Q: What chemical problem does this site on the DUF7344 domain-containing protein from Natronorubrum pose?

A: Its largely helical surface mixes hydrophobic side chains with glutamines and acids. A binder has to cover the greasy parts while leaving the polar groups a partner or access to water. The structures and binding effects discussed here are computed estimates, not measurements.

Q: The target is: MTDRNVVGASDNTCTAISFDLLSDPCRQSIFQYVLQTRTDSVSFTELATNVGPRPASSAETDAESQALELELRHVHLPMLDDAGLLEYEPSTDRIRLDQSAFTDCLEDVHSTVTALQNASLEQSPPR

The starting nanobody is: QVQLVETGGGLVQTGGSLRLSCKASGRVDGILSQGWFRQAPGKERDFVAKIGVISGRTTYADSVKGRFTISRDNASNMVYLLMNNLKPEDTAVYYCAALDWLSLLFFPASDYDYWGQGTQVTVSS

Co-folded model of the target and the binder:
Amino acid sequence: MTDRNVVGASDNTCTAISFDLLSDPCRQSIFQYVLQTRTDSVSFTELATNVGPRPASSAETDAESQALELELRHVHLPMLDDAGLLEYEPSTDRIRLDQSAFTDCLEDVHSTVTALQNASLEQSPPR
Amino acid sequence: QVQLVETGGGLVQTGGSLRLSCKASGRVDGILSQGWFRQAPGKERDFVAKIGVISGRTTYADSVKGRFTISRDNASNMVYLLMNNLKPEDTAVYYCAALDWLSLLFFPASDYDYWGQGTQVTVSS
């Protein structure tokens, strides 16, 4: 019952941690950007300009922008890189995006939820 | 915004085969997944099969595994359900459905966004 420490085995990147990846509004915004633009790469500056946990119409201060950039650099991009969704190289300011990895992550979450719902419905023993 | 039209339903004898087709048209560029569902009279709608538009990965309900095959032609936006070894319990209205990736970002258990009108499959003894 203490198997929480087994994460990141090869080829398990989108099955075991996909829910955690999608639980954060900033990471959800990154998914939306990547899937809407269908680009295979982006600069850090362009990404930081277009993503965030807030609606696009909200006013943004310099402090809020700097906080977002720190979160992207130190939390979100490393987390997505570790999961295999993108390649983040801080020294080059270039982010390479894997479109199929982003879609696989969404499909894995949906498949897991659907399977749990189906198992719940059909698991009554006969008579 | 997305229109789904099923064809290929009909009457077939037990043990027979049938192939359903689903044509997607309209704003199809956001579709992540397409699937088949069925609803027998007086019952809730049941999942049958689904396929990822980009990944090609397939998932089947246990009751149809080994008998049904879902496939997709990406160039034409056609999805097929090949149904072999049909049984009377497969009798239902079959629906094609499509799921937008945007819906999944906000609700992972989202129901499918777009549905066809359905096509009747009747398996006689």

With both chains numbered sequentially, would the binder bind better or worse after Trp101→Phe in CDR3?

A: Neither, it should be similar. The smaller ring keeps target Leu35 and Gln36 and gives up Gln32, suggesting that the full indole is dispensable. The starting design remains the current lead.

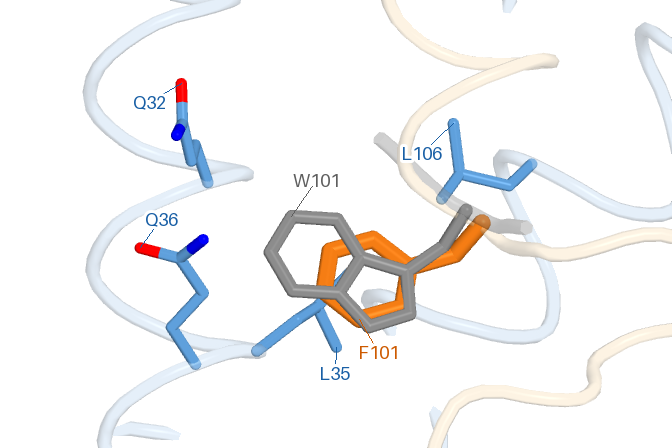
Trp101→Phe beside target Gln32, Leu35 and Gln36, with the old side chain gray, the new one orange and target residues blue. Throughout, dashed lines are the polar contacts of just the one model drawn; the description keeps to bonds found in a majority of the models.

Q: How does Gly52→Lys in CDR2 look for binding?

A: Poor; predicted binding deteriorates. Glycine just brushes target Glu107, and the lysine design has no reliable pose. Despite the nearby acid, there may be too little room for a long side chain. Glycine stays.

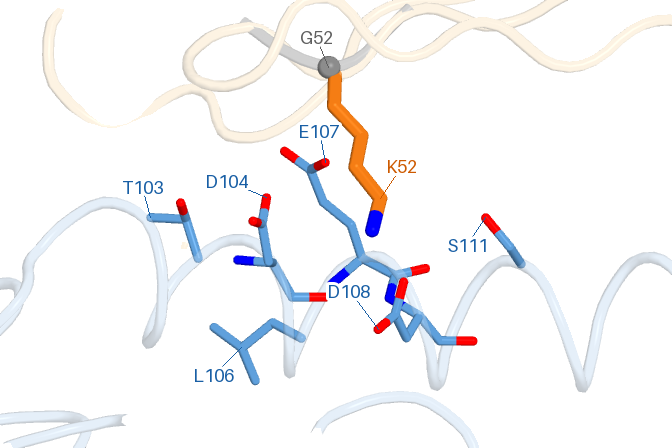
Gly52→Lys, overlaid on the earlier pose, near target Asp104, Glu107 and Asp108.

Q: Can I order Trp101→Phe with Leu105→Ile, both in CDR3, without worrying about losing binding?

A: Going by the prediction, yes: binding should improve. Ile105 keeps leucine's contacts with target Phe31 and Gln32, adds Gln28 and Leu106, and makes a backbone hydrogen bond to Gln28. The pose shifts, so binder Ser33 hydrogen-bonds to target His110 and binder Phe47 meets target Thr114 and Asn118. Since Phe101 alone changes little, isoleucine's branching probably supplies the better fit. Both mutations enter the current lead.

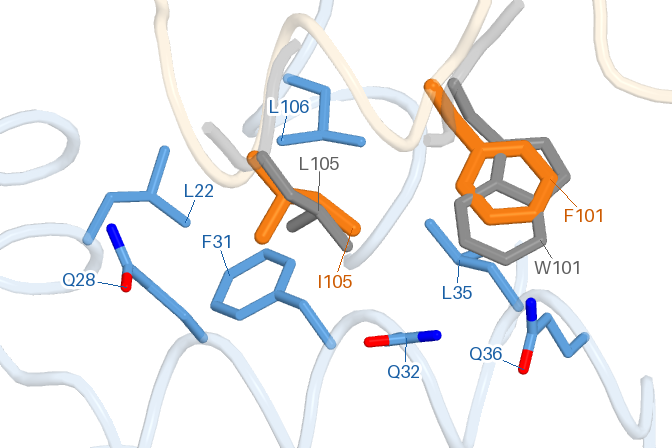
Trp101→Phe and Leu105→Ile with target Gln28, Phe31, Gln32, Leu35, Gln36 and Leu106.

Q: Does Pro108→Leu in CDR3 leave affinity intact?

A: Predicted affinity actually increases. Proline rests on target Val109, whereas leucine reaches target Phe19, plausibly burying more hydrophobic surface. The pose shifts again and the new contacts of binder Ser33 and Phe47 disappear. Binder Arg57 gains a salt bridge to target Asp104, and binder Ser110 gains hydrogen bonds to target His110 and Gln117. Leu108 is carried forward.

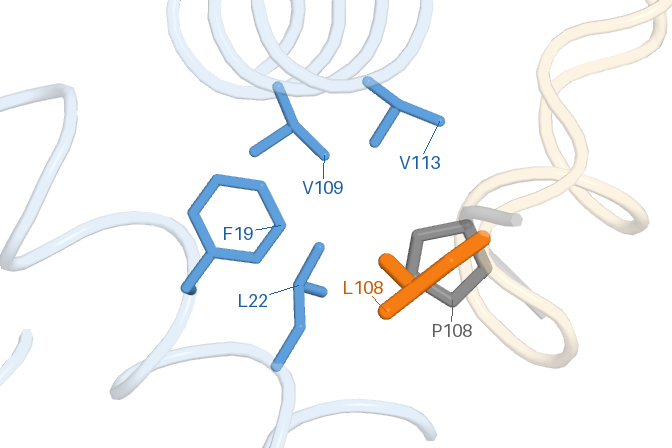
Pro108→Leu near target Phe19, Leu22 and Val109.

Q: Tell me plainly whether Ser110→Gly in CDR3 helps or harms binding.

A: Neither, really, as modelled. Glycine loses serine's hydrogen bond to target Gln117 and its contact with target Val113. The backbone hydrogen bond to target His110 survives and may matter more. The current lead keeps serine.

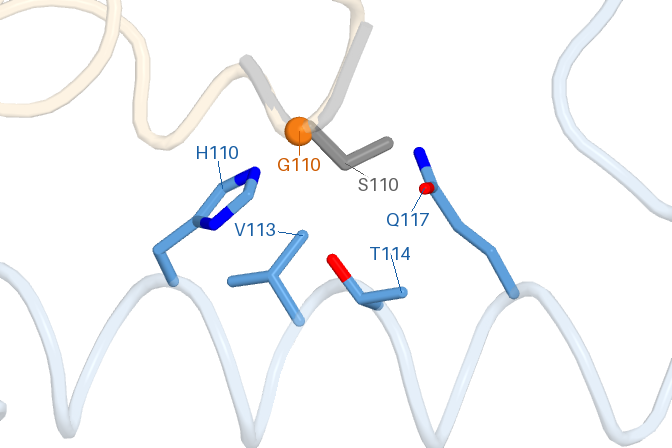
Ser110→Gly beside target His110, Val113 and Gln117.

Q: Would binding be better or worse after Asp111→Thr in CDR3?

A: Worse, according to the prediction. Aspartate only grazes target Gln117 and threonine makes no lasting contact, so the interface doesn't explain the loss. The mutation is dropped.

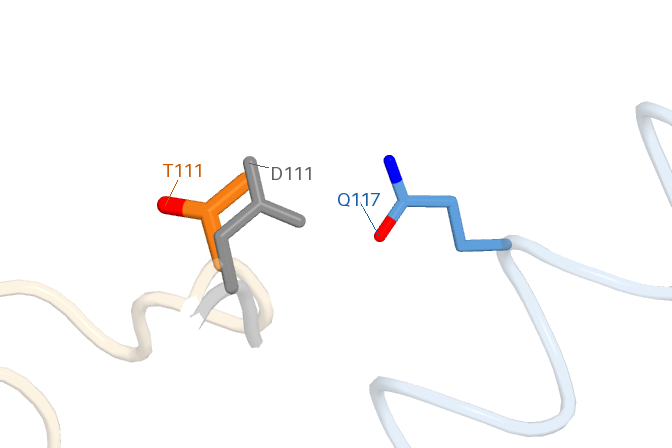
Asp111→Thr near target Gln117.

Q: How does Leu32→Glu in CDR1 look?

A: Very poor; computed binding deteriorates sharply. Leucine lies against target Thr103, Leu106 and Glu107, while the glutamate design cannot be placed with confidence. Burying a carboxylate there, next to another acid, is probably costly. Leucine stays.

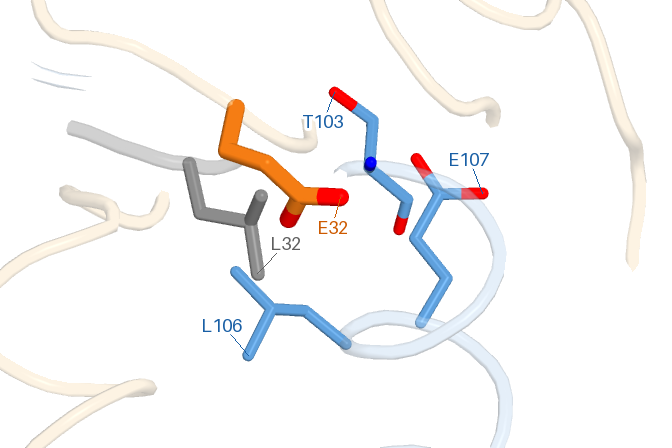
Leu32→Glu with target Thr103, Leu106 and Glu107.

Q: Can I order Ile54→Gln in CDR2 with Ile105→Pro in CDR3 without risking binding?

A: No, binding is expected to drop steeply. In the current lead, Ile54 touches target Thr103, and Ile105 sits against target Gln28, Phe31 and Leu106. The double mutant has no dependable pose. Proline could disturb the backbone hydrogen bond to target Gln28, and glutamine makes a nonpolar contact polar, but their effects can't be separated. Neither is kept.

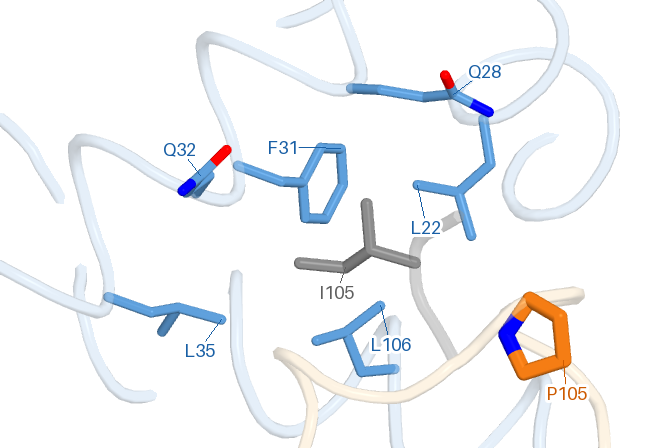
Ile105→Pro, overlaid on the earlier pose, near target Gln28, Phe31 and Leu106.

Q: Does Leu104→Val in CDR3 preserve affinity?

A: It does more than that: modelled affinity rises. Valine retains target Leu106 and His110 and adds Val109. Binder Ile105 regains target Gln32, and binder Phe107 settles onto target Phe19 and Leu22 as binder Leu108 leaves Phe19. The shorter side chain may let the loop seat more snugly. This becomes the current lead.

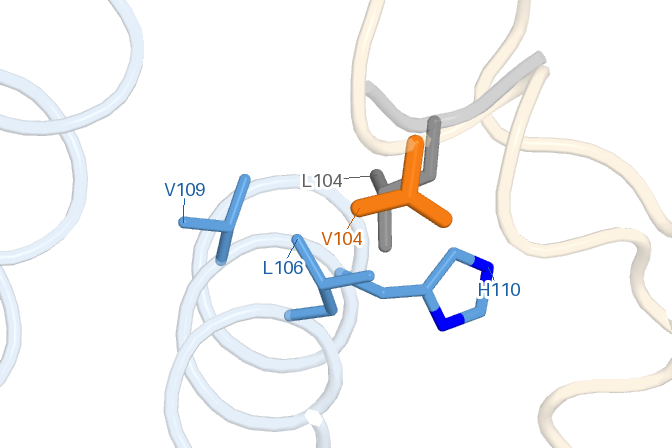
Leu104→Val against target Leu106, Val109 and His110.

Q: Plainly, does Ile54→Leu in CDR2 help or harm?

A: Neither; predicted binding is about the same. Both isomers rest on target Thr103, which seems indifferent to where the side chain branches. The current lead keeps isoleucine.

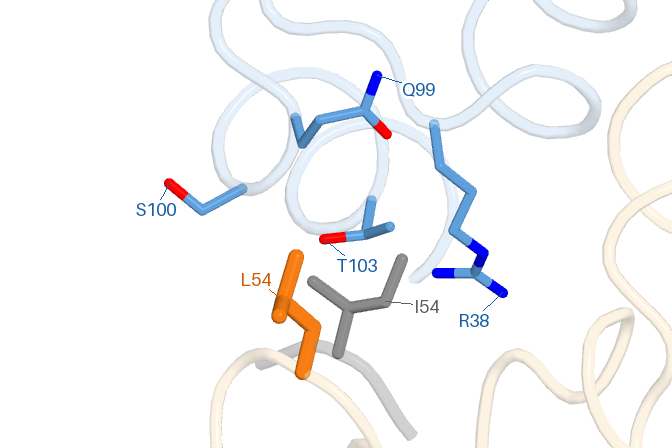
Ile54→Leu near target Gln99, Ser100 and Thr103.

Q: Would the binder do better or worse with Phe101→Leu and Phe107→Asp, both in CDR3?

A: It is expected to bind worse. Leu101 holds target Leu35 but loses Gln36, and Asp107 abandons target Phe19 and Leu22. Binder Leu108 moves onto target Leu22 and Val109, while binder Val104 loses target Val109 and binder Ser110 loses its bond to target Gln117. A charge probably suits that hydrophobic patch badly, though either mutation could be responsible. Both are discarded.

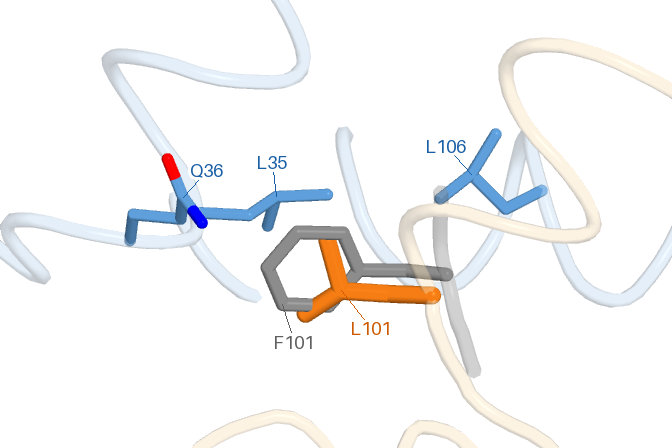
Phe101→Leu beside target Leu35 and Gln36.

Q: How do Leu32→Tyr in CDR1 and Phe106→His in CDR3 look together?

A: Very poor, with a large predicted loss of binding. Tyrosine keeps leucine's partners, but histidine only skims target Gln28 and Gln32, which phenylalanine lies against. The pose shifts: binder Ser55 loses its hydrogen bond to target Glu107, and binder Arg57 its salt bridges to target Glu107 and Asp108. A new bridge from binder Lys50 to target Glu107, and contact between binder Phe107 and target Val109, apparently don't compensate. Neither mutation can be singled out, and neither is retained.

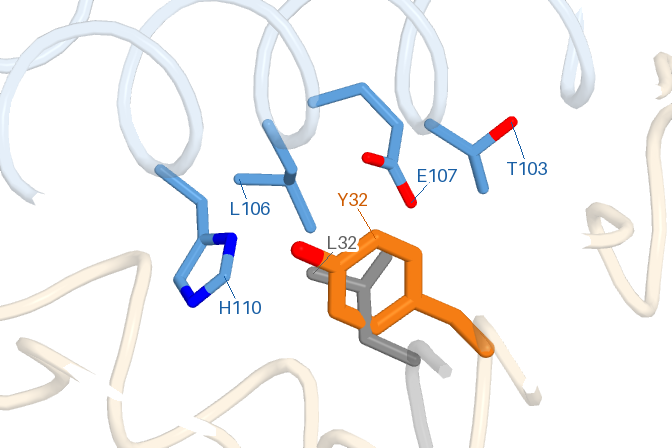
Leu32→Tyr with target Thr103, Leu106 and Glu107.

Q: Can I order Ala109→Ser in CDR3 without losing binding?

A: Yes, binding is predicted to improve. Neither residue makes steady contact with the target, so the contacts offer no explanation. Ser109 joins the current lead.

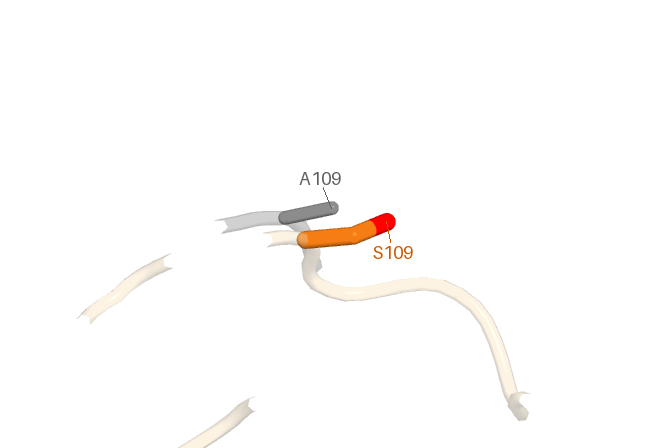
Ala109→Ser, with no target residue close enough to be drawn.

Q: Do Arg57→His in CDR2 and Ile105→Trp in CDR3 leave affinity intact?

A: No, computed affinity drops heavily. Arginine bridges to target Glu107 and Asp108, and isoleucine fits among target Gln28, Phe31, Gln32 and Leu106. With both replaced, no trustworthy pose emerges. Histidine is shorter and mostly neutral, and tryptophan may be too bulky, so either could be the cause. The current lead stands.

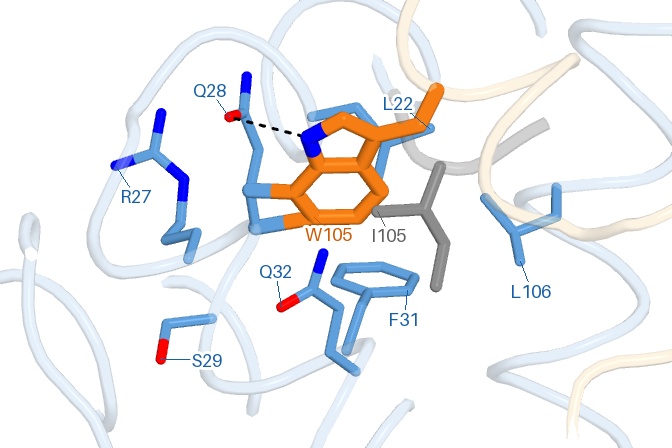
Ile105→Trp among target Gln28, Phe31, Gln32 and Leu106.

Q: Tell me plainly whether Leu32→Pro in CDR1 helps or harms.

A: It harms predicted binding badly. Proline loses target Leu106 and hardly reaches Thr103 and Glu107. The pose shifts, with binder Phe107 leaving target Phe19 and Leu22, and binder Leu108 returning to Phe19. Together with the glutamate result, this suggests that the position needs both reach and nonpolar character. Leucine is retained.

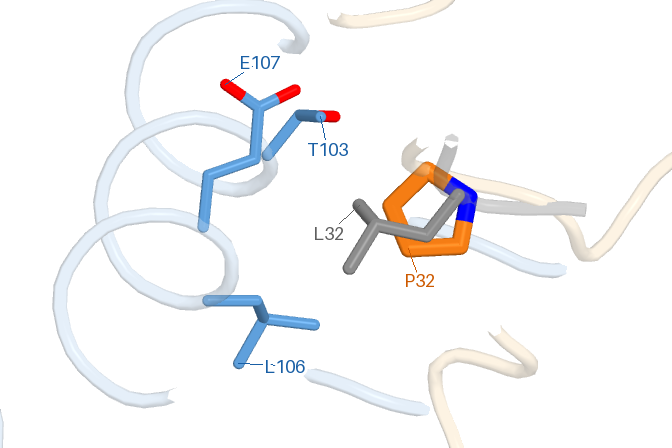
Leu32→Pro beside target Thr103, Leu106 and Glu107.

Q: Which design comes out best overall?

A: The one carrying Trp101→Phe, Leu104→Val, Leu105→Ile, Pro108→Leu and Ala109→Ser, all in CDR3. It is predicted to bind far better than the start, with a confidently modelled interface.

Its sequence is: QVQLVETGGGLVQTGGSLRLSCKASGRVDGILSQGWFRQAPGKERDFVAKIGVISGRTTYADSVKGRFTISRDNASNMVYLLMNNLKPEDTAVYYCAALDFLSVIFFLSSDYDYWGQGTQVTVSS

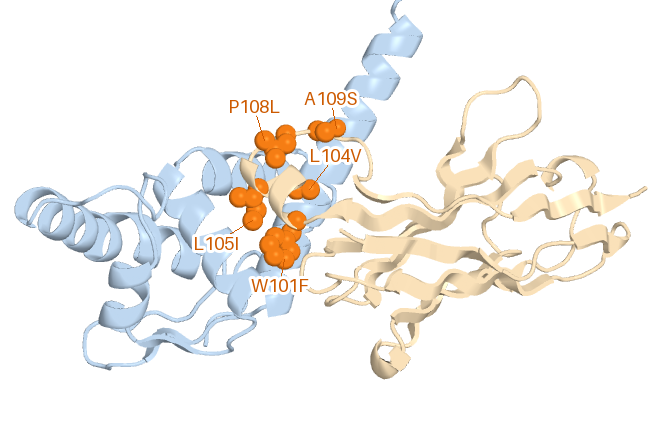
The final complex, with the target pale blue, the binder pale orange and side chains that differ from the start as orange spheres.

Q: So what does this target want from a binder?

A: The predictions favor a closely fitting hydrophobic CDR3. Compact, beta-branched side chains suit binder positions 104 and 105, with valine on target Leu106, Val109 and His110, and isoleucine by target Gln28 and Phe31. Either phenylalanine or tryptophan serves at binder position 101, against target Leu35 and Gln36. In CDR1, leucine is favored at position 32, against target Thr103, Leu106 and Glu107.

They also favor keeping binder Phe106 on target Gln28 and Gln32, binder Phe107 on target Phe19 and Leu22, and binder Arg57 opposite target Glu107 and Asp108, though that evidence comes from paired mutations. Binder Leu108, Ser109 and Asp111 are preferred despite lacking steady contacts in the final interface, while binder position 54 tolerates leucine and 110 tolerates glycine.

On the binder, the predictions argue against glutamate or proline at 32, lysine at 52 and threonine at 111. Less certainly, they disfavor proline or a bulky ring at 105 and an acid at 107.